Designing a small helical binder for platypus phospholipase A2

How does a rigid helix hold on to a surface made largely of loops? The site on this target, phospholipase A2 from the platypus (Ornithorhynchus anatinus), mixes proline and tyrosine rings with serine hydroxyls, backbone groups and arginines. A binder has to cover the greasy parts without leaving polar groups short of partners. All structures and binding effects here come from computer predictions, not from experiments.

Target sequence: PKGLVQWVIVVQGSIYELRNMVQESTGQPAVPNYSTYGCYCSSARRGLPLDETDRCCHNHKCCHSQIRNCKLNSTYSYSFWDGIIRCISEDPCEQQLCQCDKIATYCMTHSLASYNKLYRYYPTQECVGAKMECKETLDLSASP

Starting binder, 76 residues: NKQKEQDKKILEELKKTFEEEDNLEKKKKIIADVYLVGGASFEEVDALFEEIKDFNDEELKKKFKEKYDEVMKALN

Predicted starting complex, target first:
């Protein structure tokens, strides 16, 4: 359940970790800066991503959709120091969830220069175009 | 603490944004952000969108004020 799973994670256990992780890395509160942004940083899953930040969210949904046999509301442990996120959990499900969130968080941080506040609250009906395909998501060497 | 002060500032900015916004669909999403500051679950936000999908501007203003006041009170 790809779309519902994304929202469940954002609202329940792992949502709290992601919210904190994003704020720590970007310096911006996840709400309202990333909670209803564009076409993919929300419950919507429609059209082409609007910009770099929106692509981060699209890829985040793709990353989560590749996790199998896993409670997607699982919490995980991570540390943040000097811009570096380390996923600590030993459980394979928690590690995968954390890695997806870490990759998205670094992506958002690296995309700050093009962040467009006019895309907060973007109307879902305006999301058009062919849906962007998911790519393989495993870059475990992702840099801050 | 610092998190509560940040949440209060976010809420004050949400109020300003809501008051300045004319687009009803965007207003609904601003209300959803107030719910999220207050710790709302995914199910609560989905239920909110269903509840308010046909609200006019006056109904949205009332909904915003009710939740804004509730969340702000919890932060004090």
């Amino acid at each position: 359940p790809k779309g519902l799973v994304q929202w469940v994670i954002v609202v329940q256990g792992s949502i709290y970790e992601l919210r904190n992780m994003v704020q720590e890395s970007t310096g911006q509160p996840a709400v309202p800066n990333y909670s209803t942004y564009g076409c993919y940083c929300s419950s919507a899953r429609r059209g082409l991503p609007l910009d770099e930040t929106d692509r981060c969210c699209h890829n985040h949904k793709c990353c989560h959709s590749q996790i199998r046999n896993c409670k997607l509301n699982s919490t995980y442990s991570y540390s943040f120091w000097d811009g570096i996120i380390r996923c600590i959990s030993e459980d394979p499900c928690e590690q995968q969830l954390c890695q997806c969130d870490k990759i998205a968080t670094y992506c958002m941080t690296h995309s700050l220069a093009s962040y467009n506040k006019l895309y907060r609250y973007y109307p879902t009906q305006e999301c058009v175009g062919a849906k962007m395909e998911c790519k393989e998501t495993l870059d475990l060497s992702a840099s801050p | 603490n610092k998190q509560k002060e940040q949440d209060k500032k976010i809420l004050e900015e949400l109020k300003k944004t809501f008051e300045e916004e004319d687009n009803l669909e965007k207003k609904k999403k601003i209300i959803a952000d107030v719910y999220l500051v207050g710790g709302a679950s995914f199910e609560e936000v989905d239920a909110l969108f269903e509840e308010i999908k046909d609200f006019n501007d006056e109904e949205l203003k009332k909904k915003f004020k009710e939740k804004y006041d509730e969340v702000m009170k919890a932060l004090n």

Each variant is built on the running best, initially this starting design, and compared with it. Edits are always in the binder.

What happens with I10→V and K29→H? I10, in helix 1, rests on target P29. K29, in helix 2, lies against target T36 and Y121 and hydrogen-bonds to T124 and the backbone of Y122. The variant ranks lower, with no reliable placement on the target. Both side chains get shorter and may no longer reach their partners.

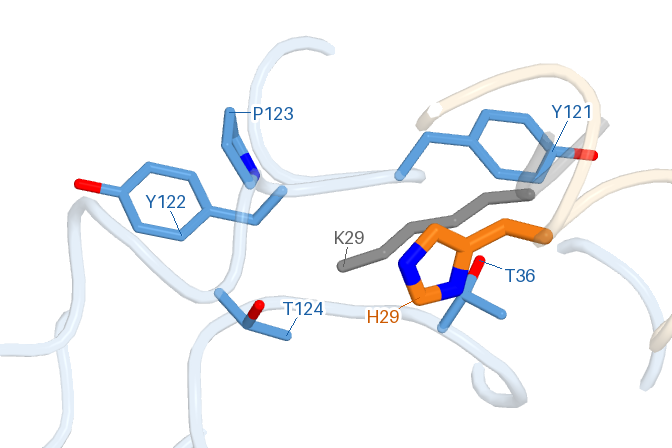
K29→H near target T36, Y121, Y122 and T124, with the old side chain gray, the new one orange and target residues blue. Dashes in these pictures mark polar contacts in a single prediction; the description keeps to bonds found in a majority of the models.

How do Q6→Y, K26→Y and F42→Y fare? Q6 hydrogen-bonds to target Q23 and touches P29, K26 lies on target Y121 and P123, and F42, in helix 3, touches target L4. Predicted affinity falls sharply, and the binding mode becomes uncertain. The new rings may fit poorly, but no single edit can be blamed.

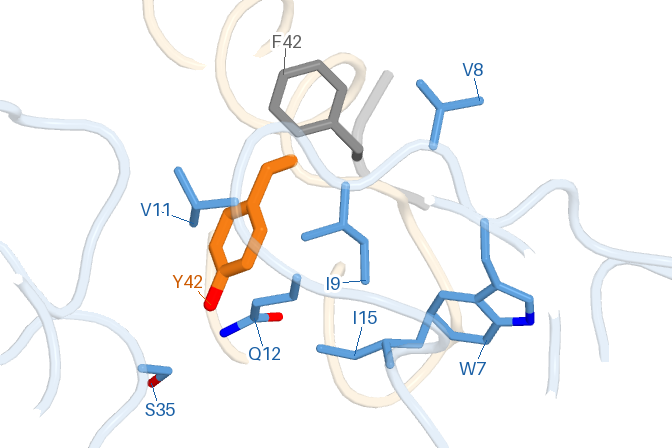
F42→Y with target W7, V8, V11 and I15.

What about K26→L together with K29→L? Both lysines touch target Y121, K26 also meets P123, and K29 bonds to Y122 and T124. This variant comes out behind in the prediction. The leucines still touch Y121, but the other contacts vanish, probably because leucine lacks both lysine's reach and its hydrogen-bonding tip.

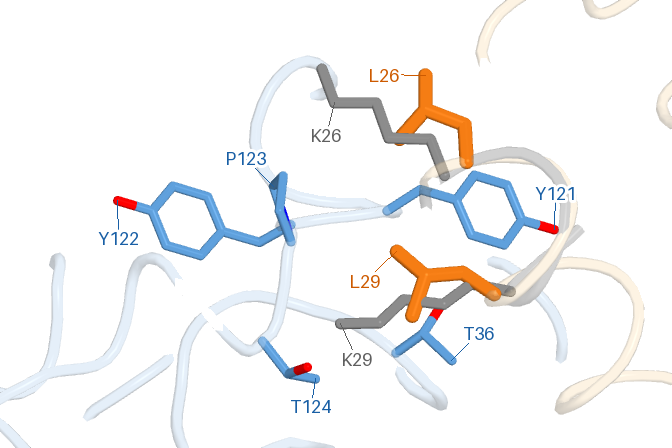
K26→L and K29→L beside target T36, Y121, P123 and T124.

What does I10→Q do to the residue resting on target P29? Predicted affinity drops steeply, and no dependable pose emerges. A polar amide is probably a poor cover for a proline ring, and it may also weaken the binder's own packing.

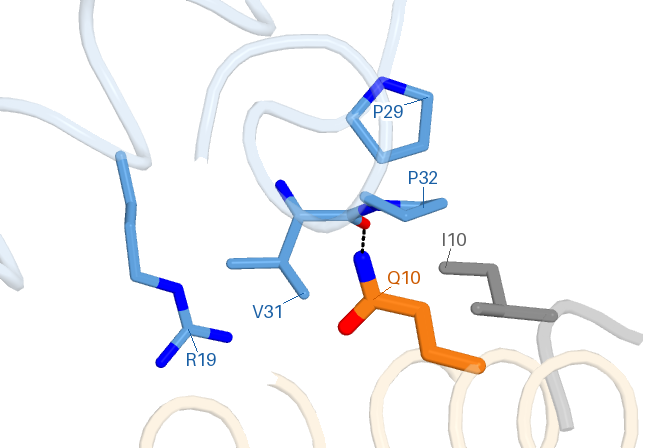
I10→Q near target R19, P29, V31 and P32.

And F42→K, which replaces the ring touching target L4? The ranking is essentially unchanged, so the starting design remains the running best. The lysine makes no lasting contact, suggesting that the ring contributes little in this pose.

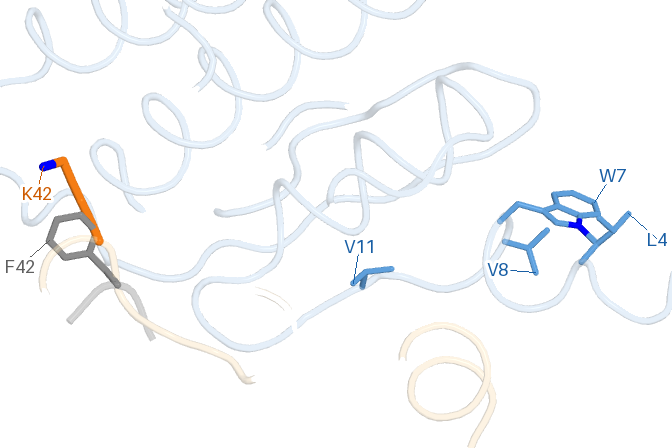
F42→K with target L4, W7, V8 and V11.

Where do D33→A and F49→Y lead? D33, in helix 2, sits against target V31, P32 and Y121 and hydrogen-bonds to S35 and Y121. F49, in helix 3, has no consistent partner. The pair comes out ahead in the prediction and becomes the running best. A33 only grazes V31, P32 and Y121, while Y49 brushes target T36 and S43. Binder L14 now meets target Y121, and binder E25 bonds to target Q125. Burying a carboxylate may have cost more than its hydrogen bonds repaid, though the tyrosine could also be responsible.

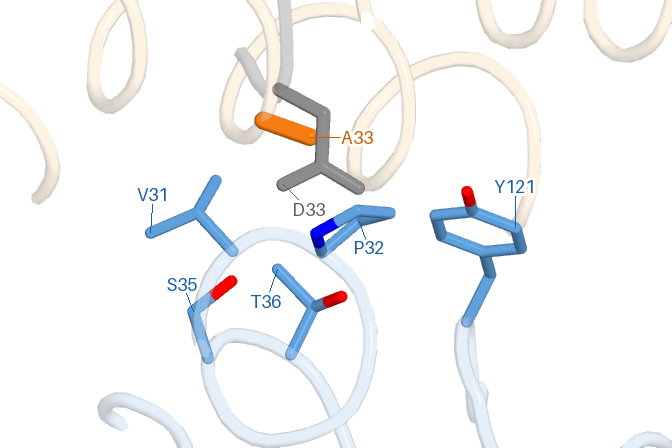
D33→A among target V31, P32, S35 and Y121.

How does K26→W do, with K26 now resting only on target P123? It ranks much lower, without a trustworthy pose. Tryptophan can stack on proline, but this spot may favor a slender, flexible or charged side chain.

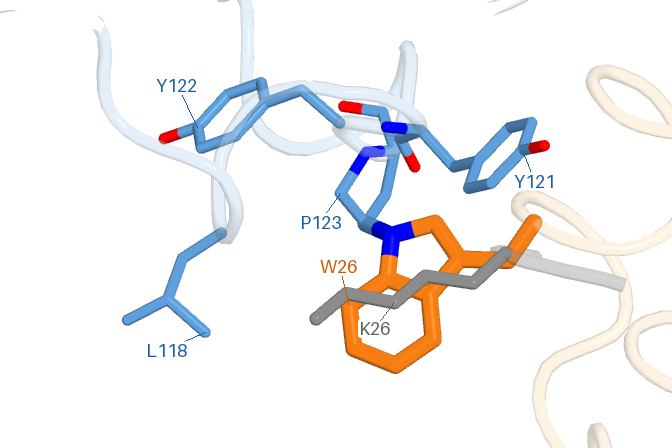
K26→W near target Y121, Y122 and P123.

What if the same lysine on target P123 is given the edit K26→L? Predicted affinity falls heavily, and placement is again uncertain. Bulk alone is therefore an unlikely explanation; lysine's length or charge seems to matter.

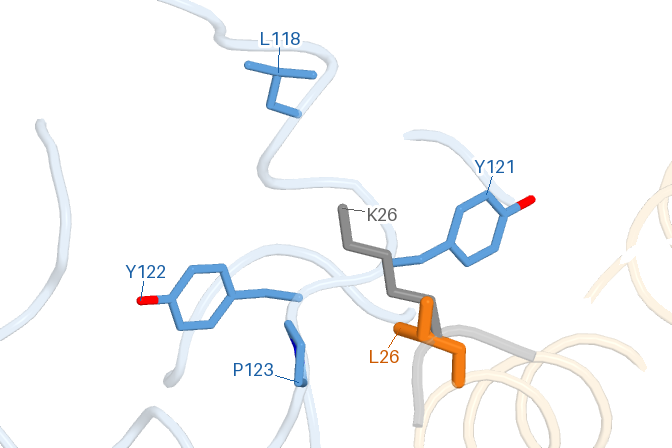
K26→L near target Y121, Y122 and P123.

What is the effect of L14→K? L14, in helix 1, nestles against target P32 and Y121. The variant comes out far behind in the prediction and finds no convincing pose. A charge probably sits badly between these rings.

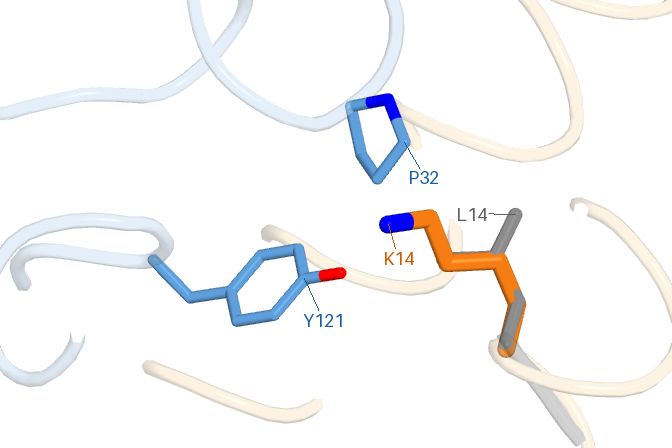
L14→K, laid onto the earlier design's pose, with target P32 and Y121.

How do K26→W and K29→I combine? K26 touches target P123, while K29 lies along target T36 and Y121 and bonds to Y122 and T124. The design ranks far lower, with no settled position. Isoleucine cannot make those bonds, but the tryptophan already causes a large drop alone.

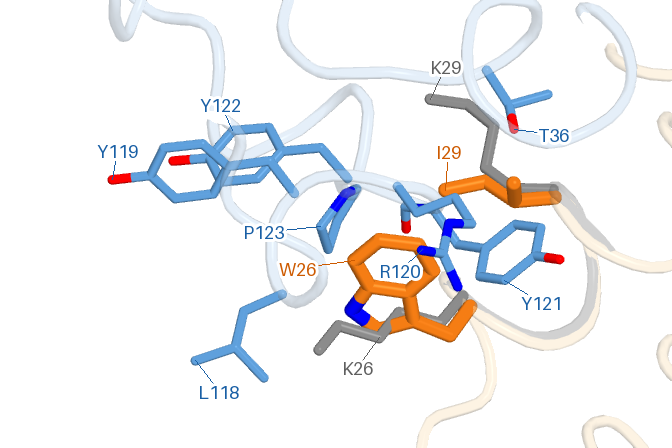
K26→W and K29→I, laid onto the earlier design's pose, near target T36, Y121 and P123.

What comes of L14→M with E43→I? L14 contacts target P32 and Y121, whereas E43, in helix 3, has no regular contact. Predicted affinity holds about level, and the edits are not kept. M14 touches only P32, and I43 skims target Q12. Methionine probably preserves enough of leucine's greasy character.

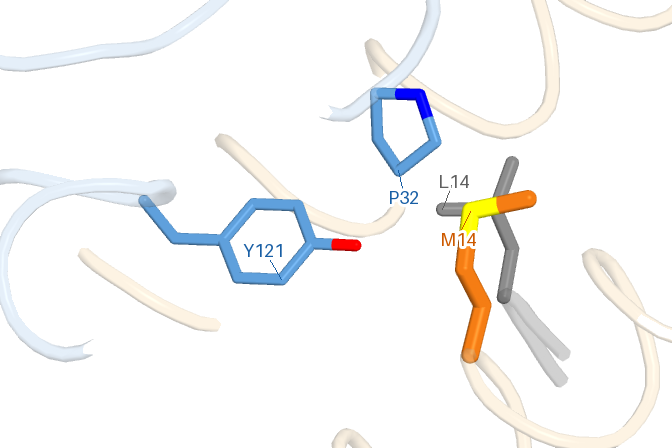
L14→M beside target P32 and Y121.

What about E25→S, I30→V and A33→V, all in helix 2? E25 lies on target P123 and Q125, bonding to the latter; I30 rests on target Y121; A33 grazes target V31, P32 and Y121. Predicted affinity falls a long way, leaving no reliable pose. Lost reach at 25 and 30, or crowding at 33, could each contribute.

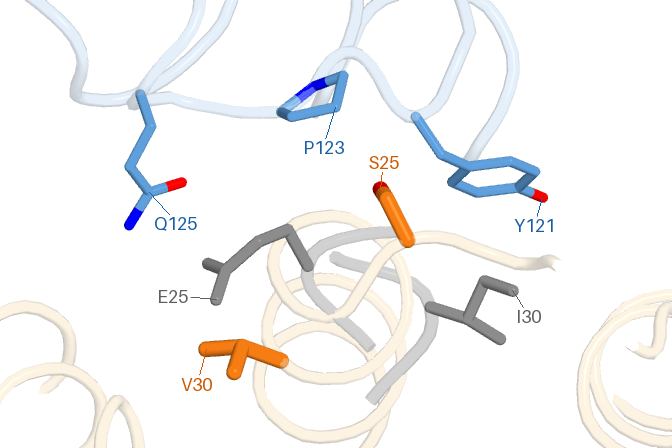
E25→S and I30→V, laid onto the earlier design's pose, with target Y121, P123 and Q125.

How does K29→L fare alongside E43→W? K29 touches target T36 and Y121 and bonds to Y122 and T124, while E43 has no steady partner. The variant ranks much lower and cannot be placed with confidence. Losing the lysine's amine is a plausible cause, although the tryptophan's part is unknown.

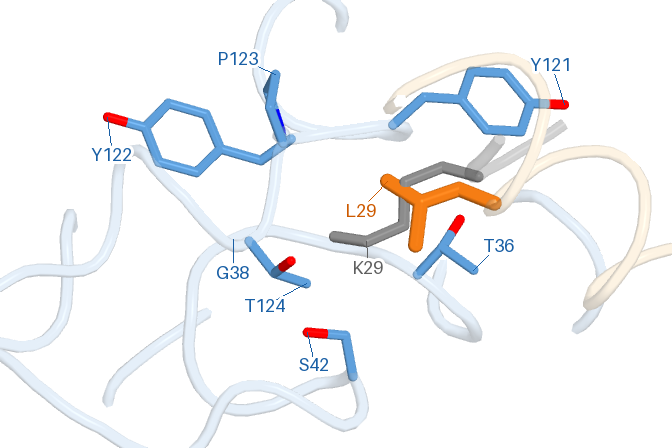
K29→L near target T36, Y121, Y122 and T124.

What does L36→Q do in helix 2, where the leucine leans on target V31? Predicted affinity rises, and this becomes the running best. The pose shifts. Q36 keeps V31, hydrogen-bonds to the side chain and backbone of target S35, and bonds through its own backbone to target R19. Binder K29 trades target T124 for the backbones of T36 and G38, and binder E25 loses its bond to target Q125. Glutamine likely suits this spot because its stem covers the valine while its amide pairs with the loop.

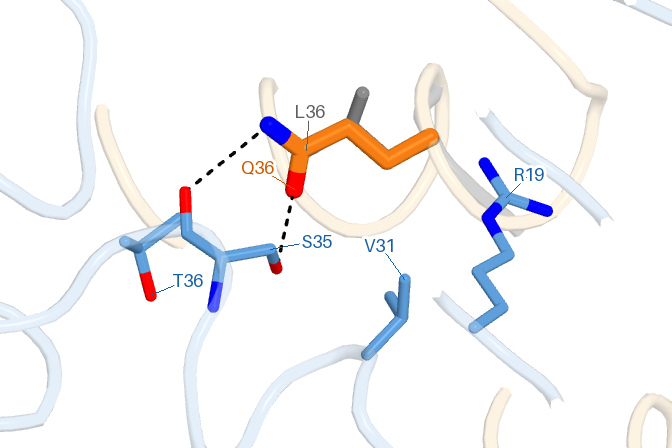
L36→Q with target R19, V31, S35 and T36.

What follows from I10→L, I30→V and E70→L? I10 touches target P29, I30 touches target Y121, and E70, in helix 4, has no steady contact. The set comes out behind in the prediction. L10 and V30 keep their partners and L70 finds none, but binder L14 loses target Y121. The altered shapes may loosen the packing around that ring.

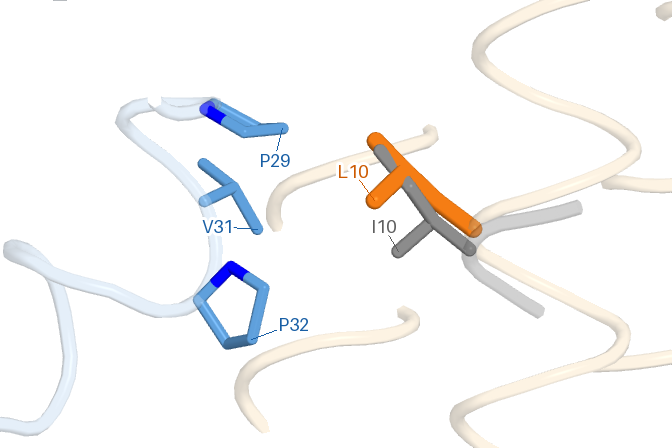
I10→L near target P29, V31 and P32.

How about Q36→H with D46→E? Q36 touches target V31 and bonds to S35 and R19, while D46, in helix 3, forms a salt bridge with target R45. The variant ranks lower. H36 touches V31 and S35 without hydrogen bonds, E46 bonds to target S43 instead of R45, and binder K29 loses its bonds to target T36 and G38. Histidine may not reproduce the amide's geometry, though the lost salt bridge could matter too.

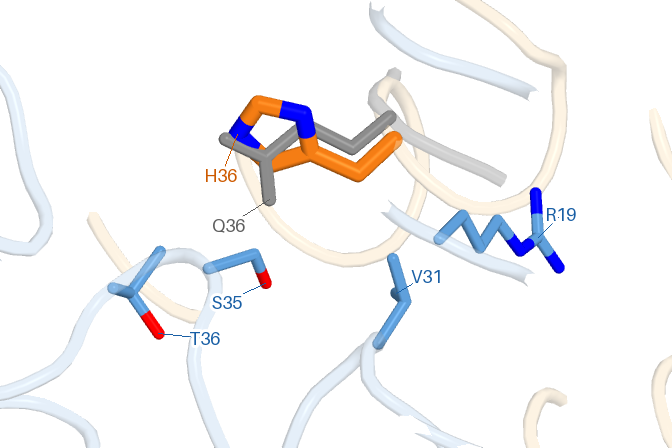
Q36→H with target R19, V31, S35 and T36.

What do K15→L, D22→K and Y68→F bring? They lie in helix 1, a loop and helix 4 respectively, none in steady contact with the target. Predicted affinity rises, and all are carried forward. The new residues make no steady contact either, but binder Y49 now touches and hydrogen-bonds to target S42. The effect is presumably indirect, and the contacts do not reveal which edit causes it.

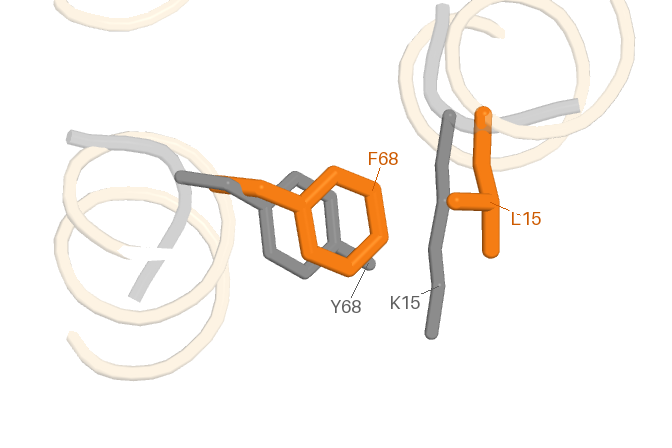
K15→L and Y68→F, with no target residue close enough to be drawn.

What happens with D7→H and I30→T? D7, in helix 1, forms a salt bridge with target R19, and I30 rests on target Y121. The pair comes out far behind in the prediction, with no credible pose. Losing the charge pair or the greasy contact could each explain it.

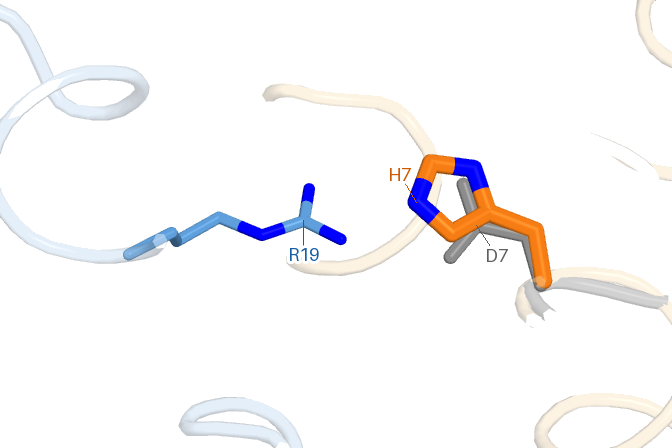
D7→H, laid onto the earlier design's pose, near target R19.

The best design overall carries K15→L, D22→K, D33→A, L36→Q, F49→Y and Y68→F. It ranks far higher than the start, and its interface is predicted with confidence.

Final binder: NKQKEQDKKILEELLKTFEEEKNLEKKKKIIAAVYQVGGASFEEVDALYEEIKDFNDEELKKKFKEKFDEVMKALN

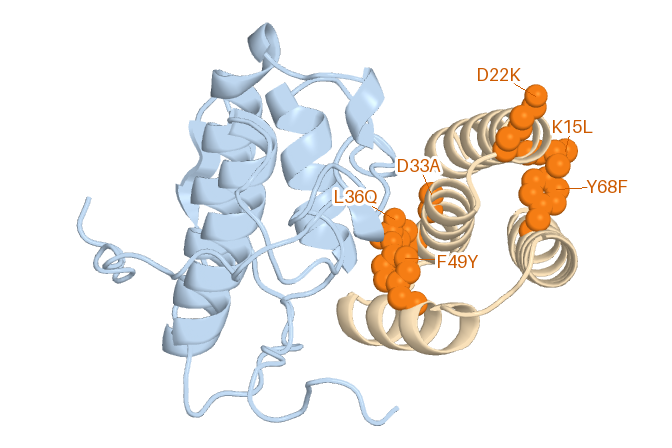
The final complex, with the target pale blue, the binder pale orange and side chains that differ from the start as orange spheres.

So what does this target want? The predictions favor greasy side chains at binder positions 14 and 30 against target Y121, with 14 also covering P32. They favor isoleucine at 10, although it makes no steady contact in the final model, and alanine at 33, with the caveat that this arrived together with Y49.

Along the loops, they favor long side chains with polar tips. Binder K26 lies on target Y121 and P123, binder K29 bonds to the backbones of target T36, G38 and Y122, and binder Q36 pairs with target S35. K29 is never edited alone, but every variant replacing it ranks lower.

Around this center, binder Q6 and D7 pair with target Q23 and R19, binder E25 rests on target P123 and Q125, and binder D46 and Y49 bond to target S43 and S42. Binder F42 ends up on target I15 and L18, though it seemed dispensable in the starting pose. The predictions argue against glutamine at 10, a positive charge at 14, and swapping either interface lysine for an aromatic or purely greasy residue.